The target is the iron-sulfur cluster insertion protein ErpA from Alphaproteobacteria.

Target sequence: MTQENNISISKIAADKIKNIIASENKDSMLKISVLGGGCAGFSYKFDLVSNTEKGDIVIEGYGAKVIIDEISVPYIQGSIIDYKNDLIGQSFEIKNPNATSECGCGTSFSM

Starting minibinder: SSEAERAADIAVEMAKNDLDKGQAYLDYLKNRGYVGESPEFLEALRRRKESQPKEVQRLLDKYLN

This is the structural model for those sequences.
């Protein structure tokens, strides 16, 4: 590994991840991928997976783990994986300083 | 759907937004070897190049030659 990953997990998100893992399948991990497309040009996909794949990067914080696939890593550098709980609902949120706009659903963005 | 197609989508979108970020991403992929130099990735870039702004096309040409 020749470069540090500047991606972090908020305590609130870490606690939520641990709760999900404990209630669903304690051998699983949250995986985040960046996809092309979406209303703002890019989108995030959140999956629960049991295994890492070749090239995956593991980010740890507050006792939780998040997997990011290799091709997504540079795009989300500097981001905070957060969790939002408001009147509309509850969801994971990627606070990406490189994003210039986001779709209203919170899962699509542009740079 | 394939990793090569996803990587090409991301590279082009980064380059359209910021040529320096696009170049950094392409360099990242090239240094990883699996995706950045794969025939599938290079072909996916070629297919996407023709619809891009000229400055993006020039950037992509550096990696397609």
């Amino acid at each position: 590994m020749t470069q540090e990953n500047n991606i972090s997990i908020s305590k609130i998100a870490a606690d939520k991840i641990k709760n999900i893992i404990a209630s669903e399948n304690k051998d699983s991990m949250l995986k985040i991928s960046v996809l092309g497309g979406g209303c703002a040009g890019f989108s995030y996909k959140f999956d629960l997976v049991s295994n890492t794949e070749k090239g995956d990067i593991v980010i740890e914080g507050y006792g939780a783990k998040v997997i990011i696939d290799e091709i997504s890593v540079p795009y989300i550098q500097g981001s905070i994986i957060d969790y939002k709980n408001d009147l509309i609902g509850q969801s994971f949120e990627i606070k990406n300083p490189n994003a210039t706009s986001e779709c209203g659903c919170g899962t699509s963005f542009s740079m | 759907s394939s990793e090569a197609e996803r990587a090409a989508d991301i590279a082009v979108e980064m380059a359209k937004n910021d040529l320096d970020k696009g170049q950094a991403y392409l360099d990242y992929l090239k240094n990883r070897g699996y995706v950045g130099e794969s025939p599938e990735f290079l072909e996916a870039l070629r297919r996407r190049k023709e619809s891009q702004p000229k400055e993006v096309q020039r950037l992509l040409d550096k990696y397609l030659n």

All structures and effects on binding described here are computed predictions, not measurements.

Is Y28W positive, negative or null for affinity? Y28, on the binder's second helix, rests against target P74 and hydrogen-bonds to the backbone of target E70. Negative, the prediction says. The mutant finds no reliable binding position, perhaps because this interface cannot easily accommodate the larger ring.

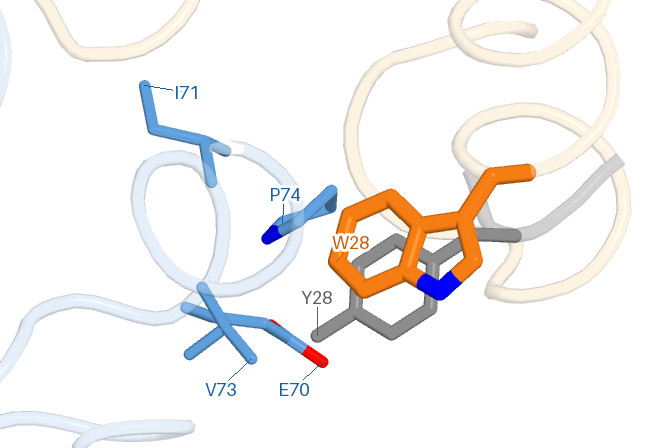
Y28W, with the old side chain in gray, the new one in orange, and target E70, I71, V73 and P74 in blue. The close-ups each come from a single predicted structure, whose polar contacts are dashed; the text goes by what most predictions agree on, which may be fewer bonds.

Is Y25W harmful or helpful to the complex? On the same helix, Y25 touches target P74 and hydrogen-bonds to the backbone of target I71. Very harmful, as modelled. No convincing complex forms, plausibly because tryptophan adds bulk and lacks tyrosine's hydroxyl.

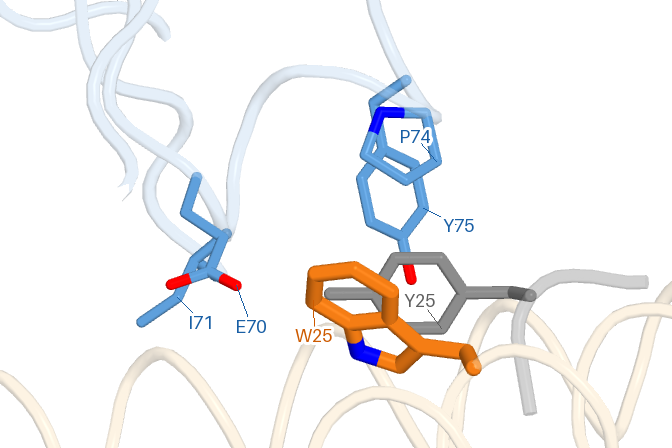
Y25W beside target E70, I71, P74 and Y75.

Does Y28F improve binding? This change keeps the ring that meets target P74 but removes the hydroxyl. No, predicted binding is about the same. F28 still touches P74 and loses the hydrogen bond to target E70, which suggests that bond is dispensable.

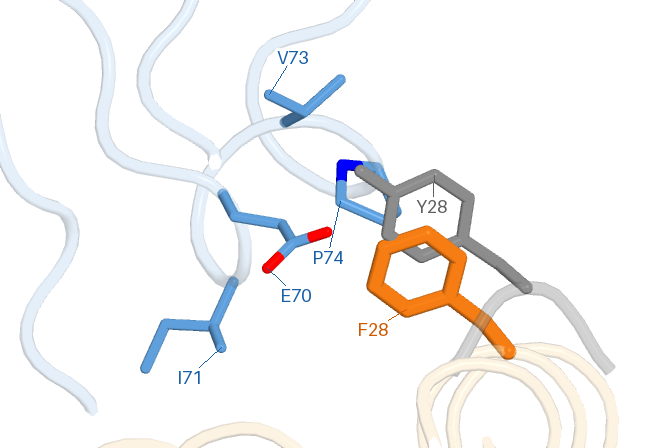
Y28F beside target E70, I71, V73 and P74.

Can I order R6W without worrying about losing binding? R6, on the first helix, forms a salt bridge with target D69, hydrogen-bonds to target S72 and the V34 backbone, and lies against target L35 and I71. No, binding is expected to drop sharply. The mutant has no dependable placement, probably because tryptophan cannot reproduce arginine's charged, polar network.

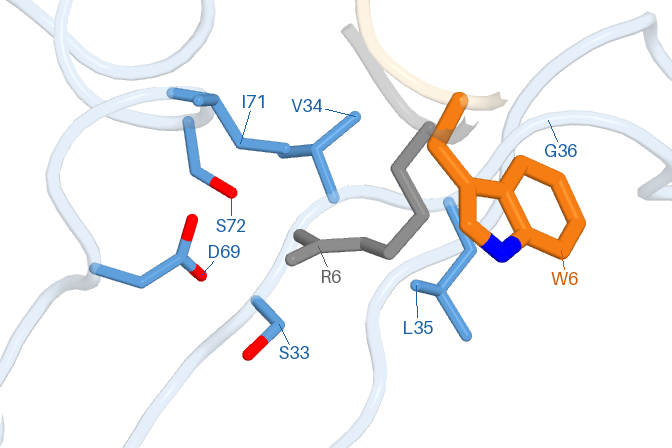
R6W among target V34, L35, D69, I71 and S72.

How does Y28N rate for affinity? It replaces the ring against target P74 with a short amide. Negative, by prediction. The binding position becomes uncertain, and asparagine may be too short to reach the proline.

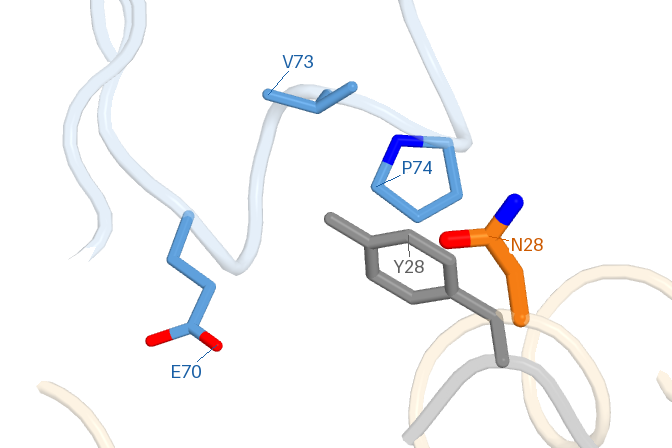
Y28N beside target E70, V73 and P74.

Does L42I help or harm the complex? Binder L42, on the fourth helix, has no lasting contact with the target. Neither, as it is modelled as roughly neutral. Isoleucine also stays off the interface, which likely explains why.

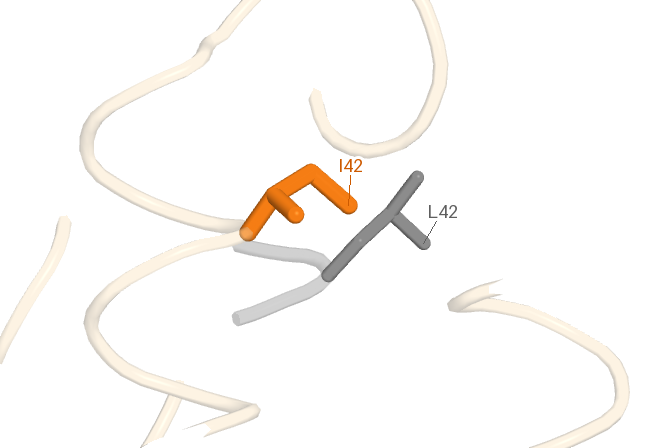
L42I, with no target residue near enough to draw.

Is Y28E an improvement? It puts an acid where tyrosine meets target E70 and P74. No, computed binding is neither better nor worse. The binder shifts: E28 still touches P74, binder M14 gains contact with target F42, and binder R32 loses its packing and salt bridge with E70. Gains and losses may cancel, and a ring appears optional at position 28.

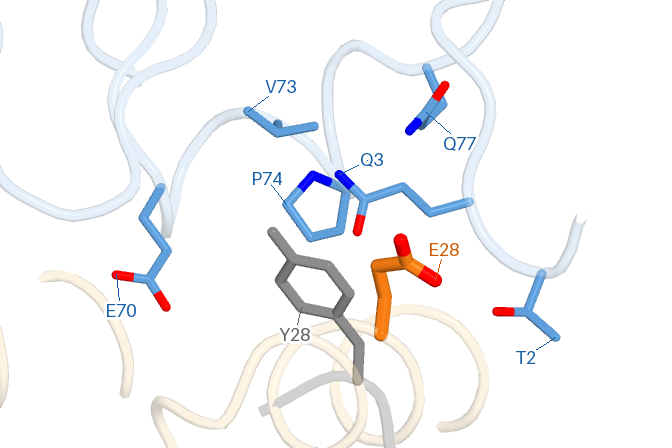
Y28E with target T2, Q3, E70, V73, P74 and Q77.

Is R6F safe to order? It removes the arginine that links target D69, S72 and the V34 backbone. No, predicted binding falls steeply. Again no clear complex emerges, suggesting that aromatic bulk cannot replace this salt bridge and hydrogen bonding.

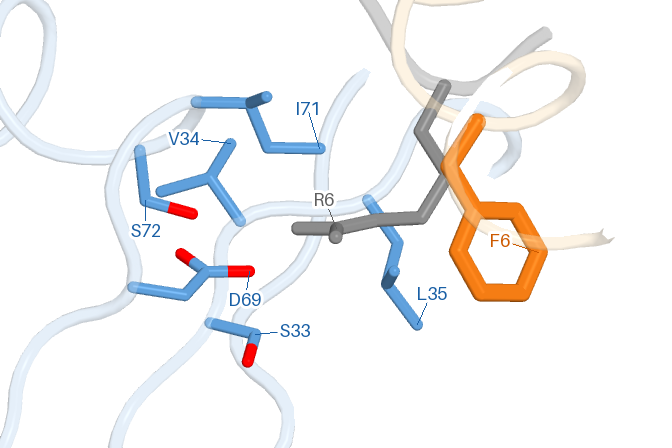
R6F among target V34, L35, D69, I71 and S72.

Is N17Y positive, negative or null? N17, on the first helix, makes no consistent target contact. Null for predicted affinity. Y17 reaches target T100, while binder I10 and M14 pick up target I71 and F42 respectively. The contacts do not explain why this brings no gain.

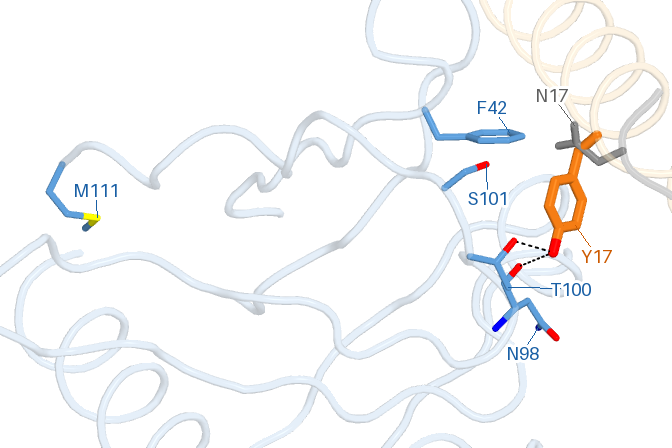
N17Y near target F42, N98, T100, S101 and M111.

Is A7L helpful or harmful? The small A7, on the first helix, only grazes target I71. Severely harmful, the prediction says. The binder no longer settles into a definite position, so leucine probably overfills a tight space.

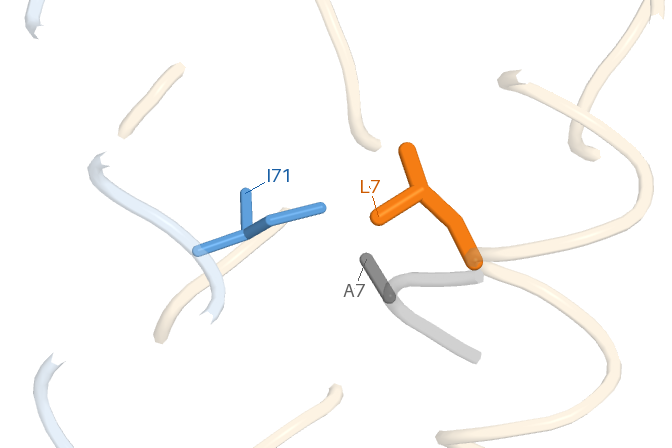
A7L beside target I71.

Does Y34K improve binding? Binder Y34, on the third helix, has no stable contact with the target here. No, binding is expected to stay level. Lysine makes none either, and binder R6 loses its packing against target L35, apparently at little cost. The starting design remains the running best.

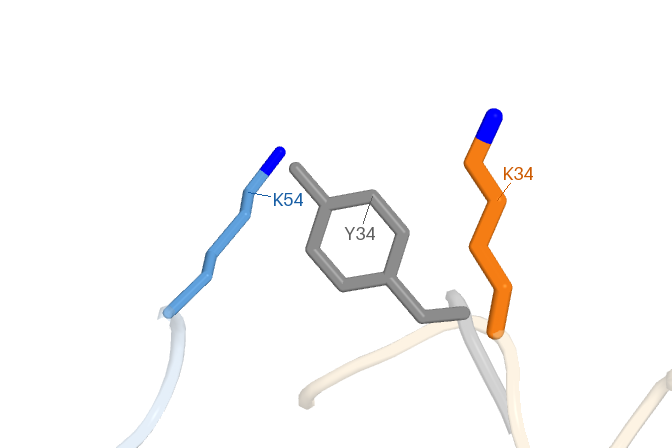
Y34K near target K54.

Can I order E3Y without risking binding? E3, near the beginning of the first helix, leans on target I71. Yes, predicted binding improves greatly, and this mutant becomes the running best. Y3 lies against target D69 and I71 and hydrogen-bonds to the backbone of E70 and I71. Farther along, binder I10, E13 and M14 gain contacts with target I71, G41 and F42 respectively. Tyrosine likely suits this spot by combining a broad ring with a hydrogen-bonding tip, and removing a negative charge near the target's acidic D69 and E70 may also help.

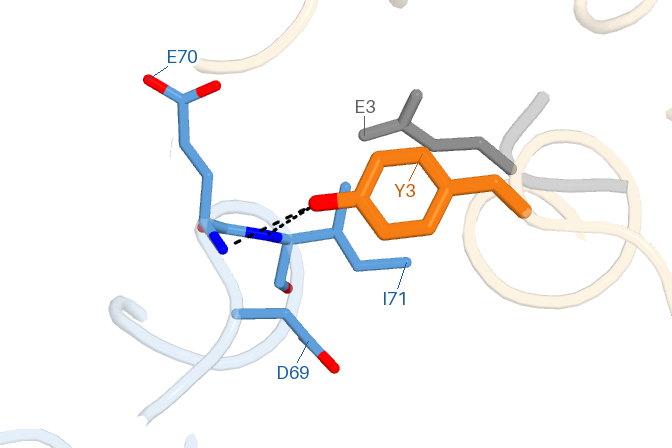
E3Y beside target D69, E70 and I71.

With Y3 carried forward, how does I10L rate? I10, in the middle of the first helix, touches target V34 and I71. Positive for predicted affinity, making this the new running best. L10 keeps those partners, adds target L35, F42 and Y75, and hydrogen-bonds to Y75 through its own backbone. Binder M14, Y25 and V35 gain packing with target M111, Y75 and I71 respectively, while binder D9 and Y25 lose packing with target G36 and I71. Leucine branches farther from the backbone than isoleucine, which probably fits this hydrophobic patch better.

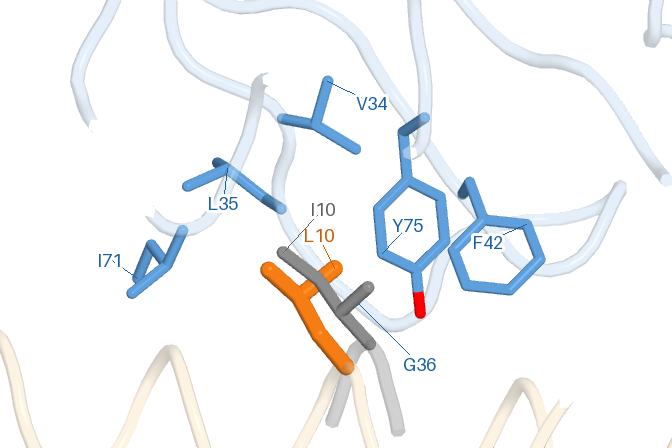
I10L among target V34, L35, F42, I71 and Y75.

Does N17I help or harm the running best, now E3Y+I10L? Here binder N17 just brushes target F42 and M111. Neither, with modelled binding about unchanged. I17 settles against both, but binder E13 loses target G41 and binder V35 loses target I71, possibly an even trade.

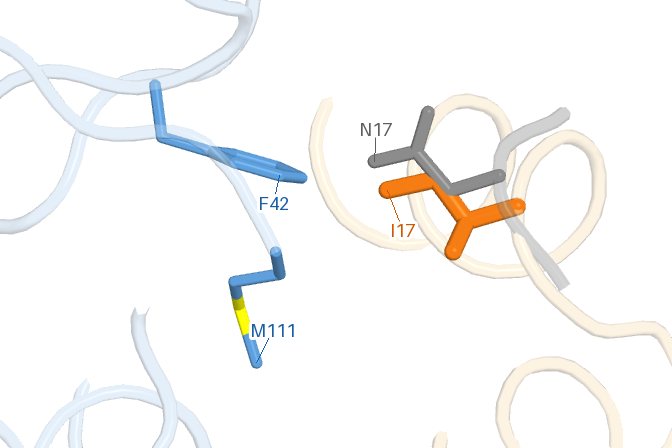
N17I beside target F42 and M111.

Does Y28W improve on this running best? Y28 now rests on target E70 and P74 and still hydrogen-bonds to the E70 backbone. No, predicted binding is about equal. W28 loses that bond but touches target E70, I71 and P74. Binder Y34 gains packing with E70, while binder L29 and V35 lose I71. This change hurt the starting design, so the improved interface may be more tolerant of it.

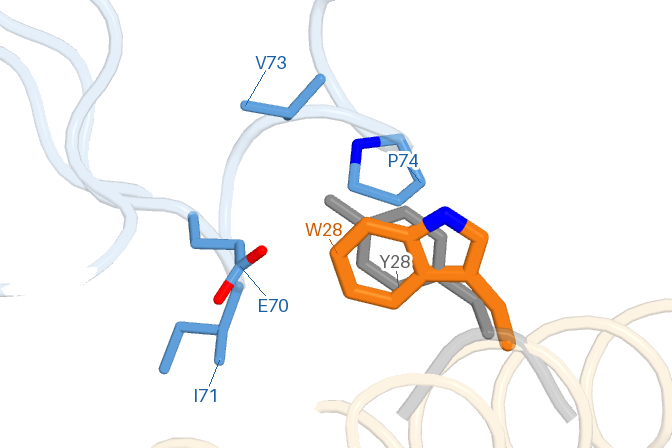
Y28W beside target E70, I71, V73 and P74.

Can I safely order V35I? Binder V35, on the third helix, touches target I71. Yes, binding is expected to hold steady, though the change is not kept. I35 reaches target E70 as well as I71, but binder E13 loses target G41 and binder Y34 loses its hydrogen bond to the target K54 backbone. The extra carbon seems only to redistribute contacts.

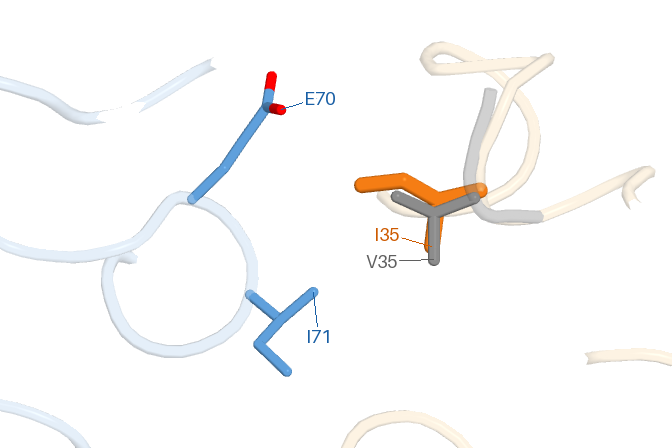
V35I beside target E70 and I71.

Is A7Y positive, negative or null for affinity? In the running best, A7 sits snugly against target I71. Strongly negative, by prediction. As with leucine, no reliable complex results, which points to a lack of room for large side chains.

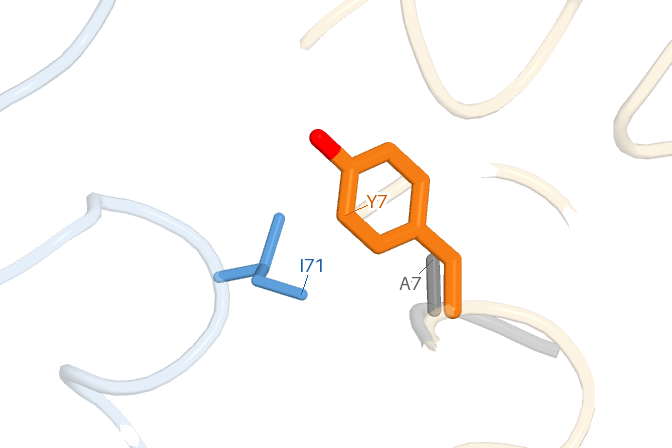
A7Y beside target I71.

The best design overall is E3Y+I10L, which has a confidently modelled interface and is predicted to bind far better than the start.

Final sequence: SSYAERAADLAVEMAKNDLDKGQAYLDYLKNRGYVGESPEFLEALRRRKESQPKEVQRLLDKYLN

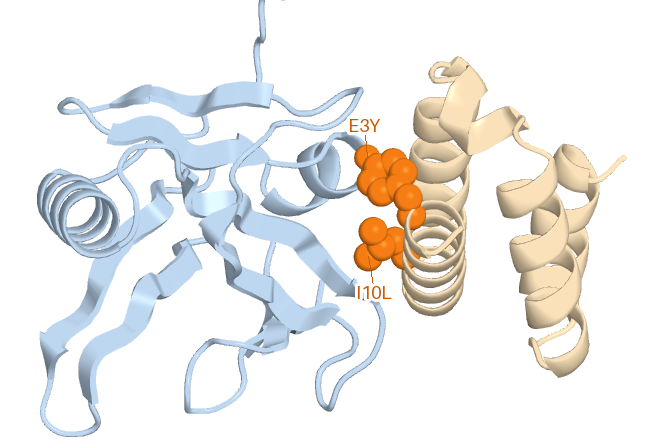
The whole final complex, with the target in pale blue, the binder in pale orange, and the E3Y+I10L side chains as orange spheres.

The predictions favor a binder that surrounds target I71 and covers the neighboring hydrophobic surface of V34, L35, F42 and Y75. On the binder's first helix, that means tyrosine at position 3 for packing and backbone hydrogen bonds, arginine at 6 for the polar network around target D69, a small residue such as alanine at 7, and leucine at 10 to fill the hydrophobic patch. On the second helix, they favor keeping Y25 against target P74 and Y75 and the I71 backbone.

Binder position 28 is more permissive: tyrosine, phenylalanine and glutamate all reach target P74, though asparagine fares worse and tryptophan depends on the rest of the design. The changes tried at binder positions 17, 34, 35 and 42 bring no predicted gain, even when they add contacts. Above all, the predictions argue against an aromatic ring in place of R6, bulk at position 7 and tryptophan at position 25.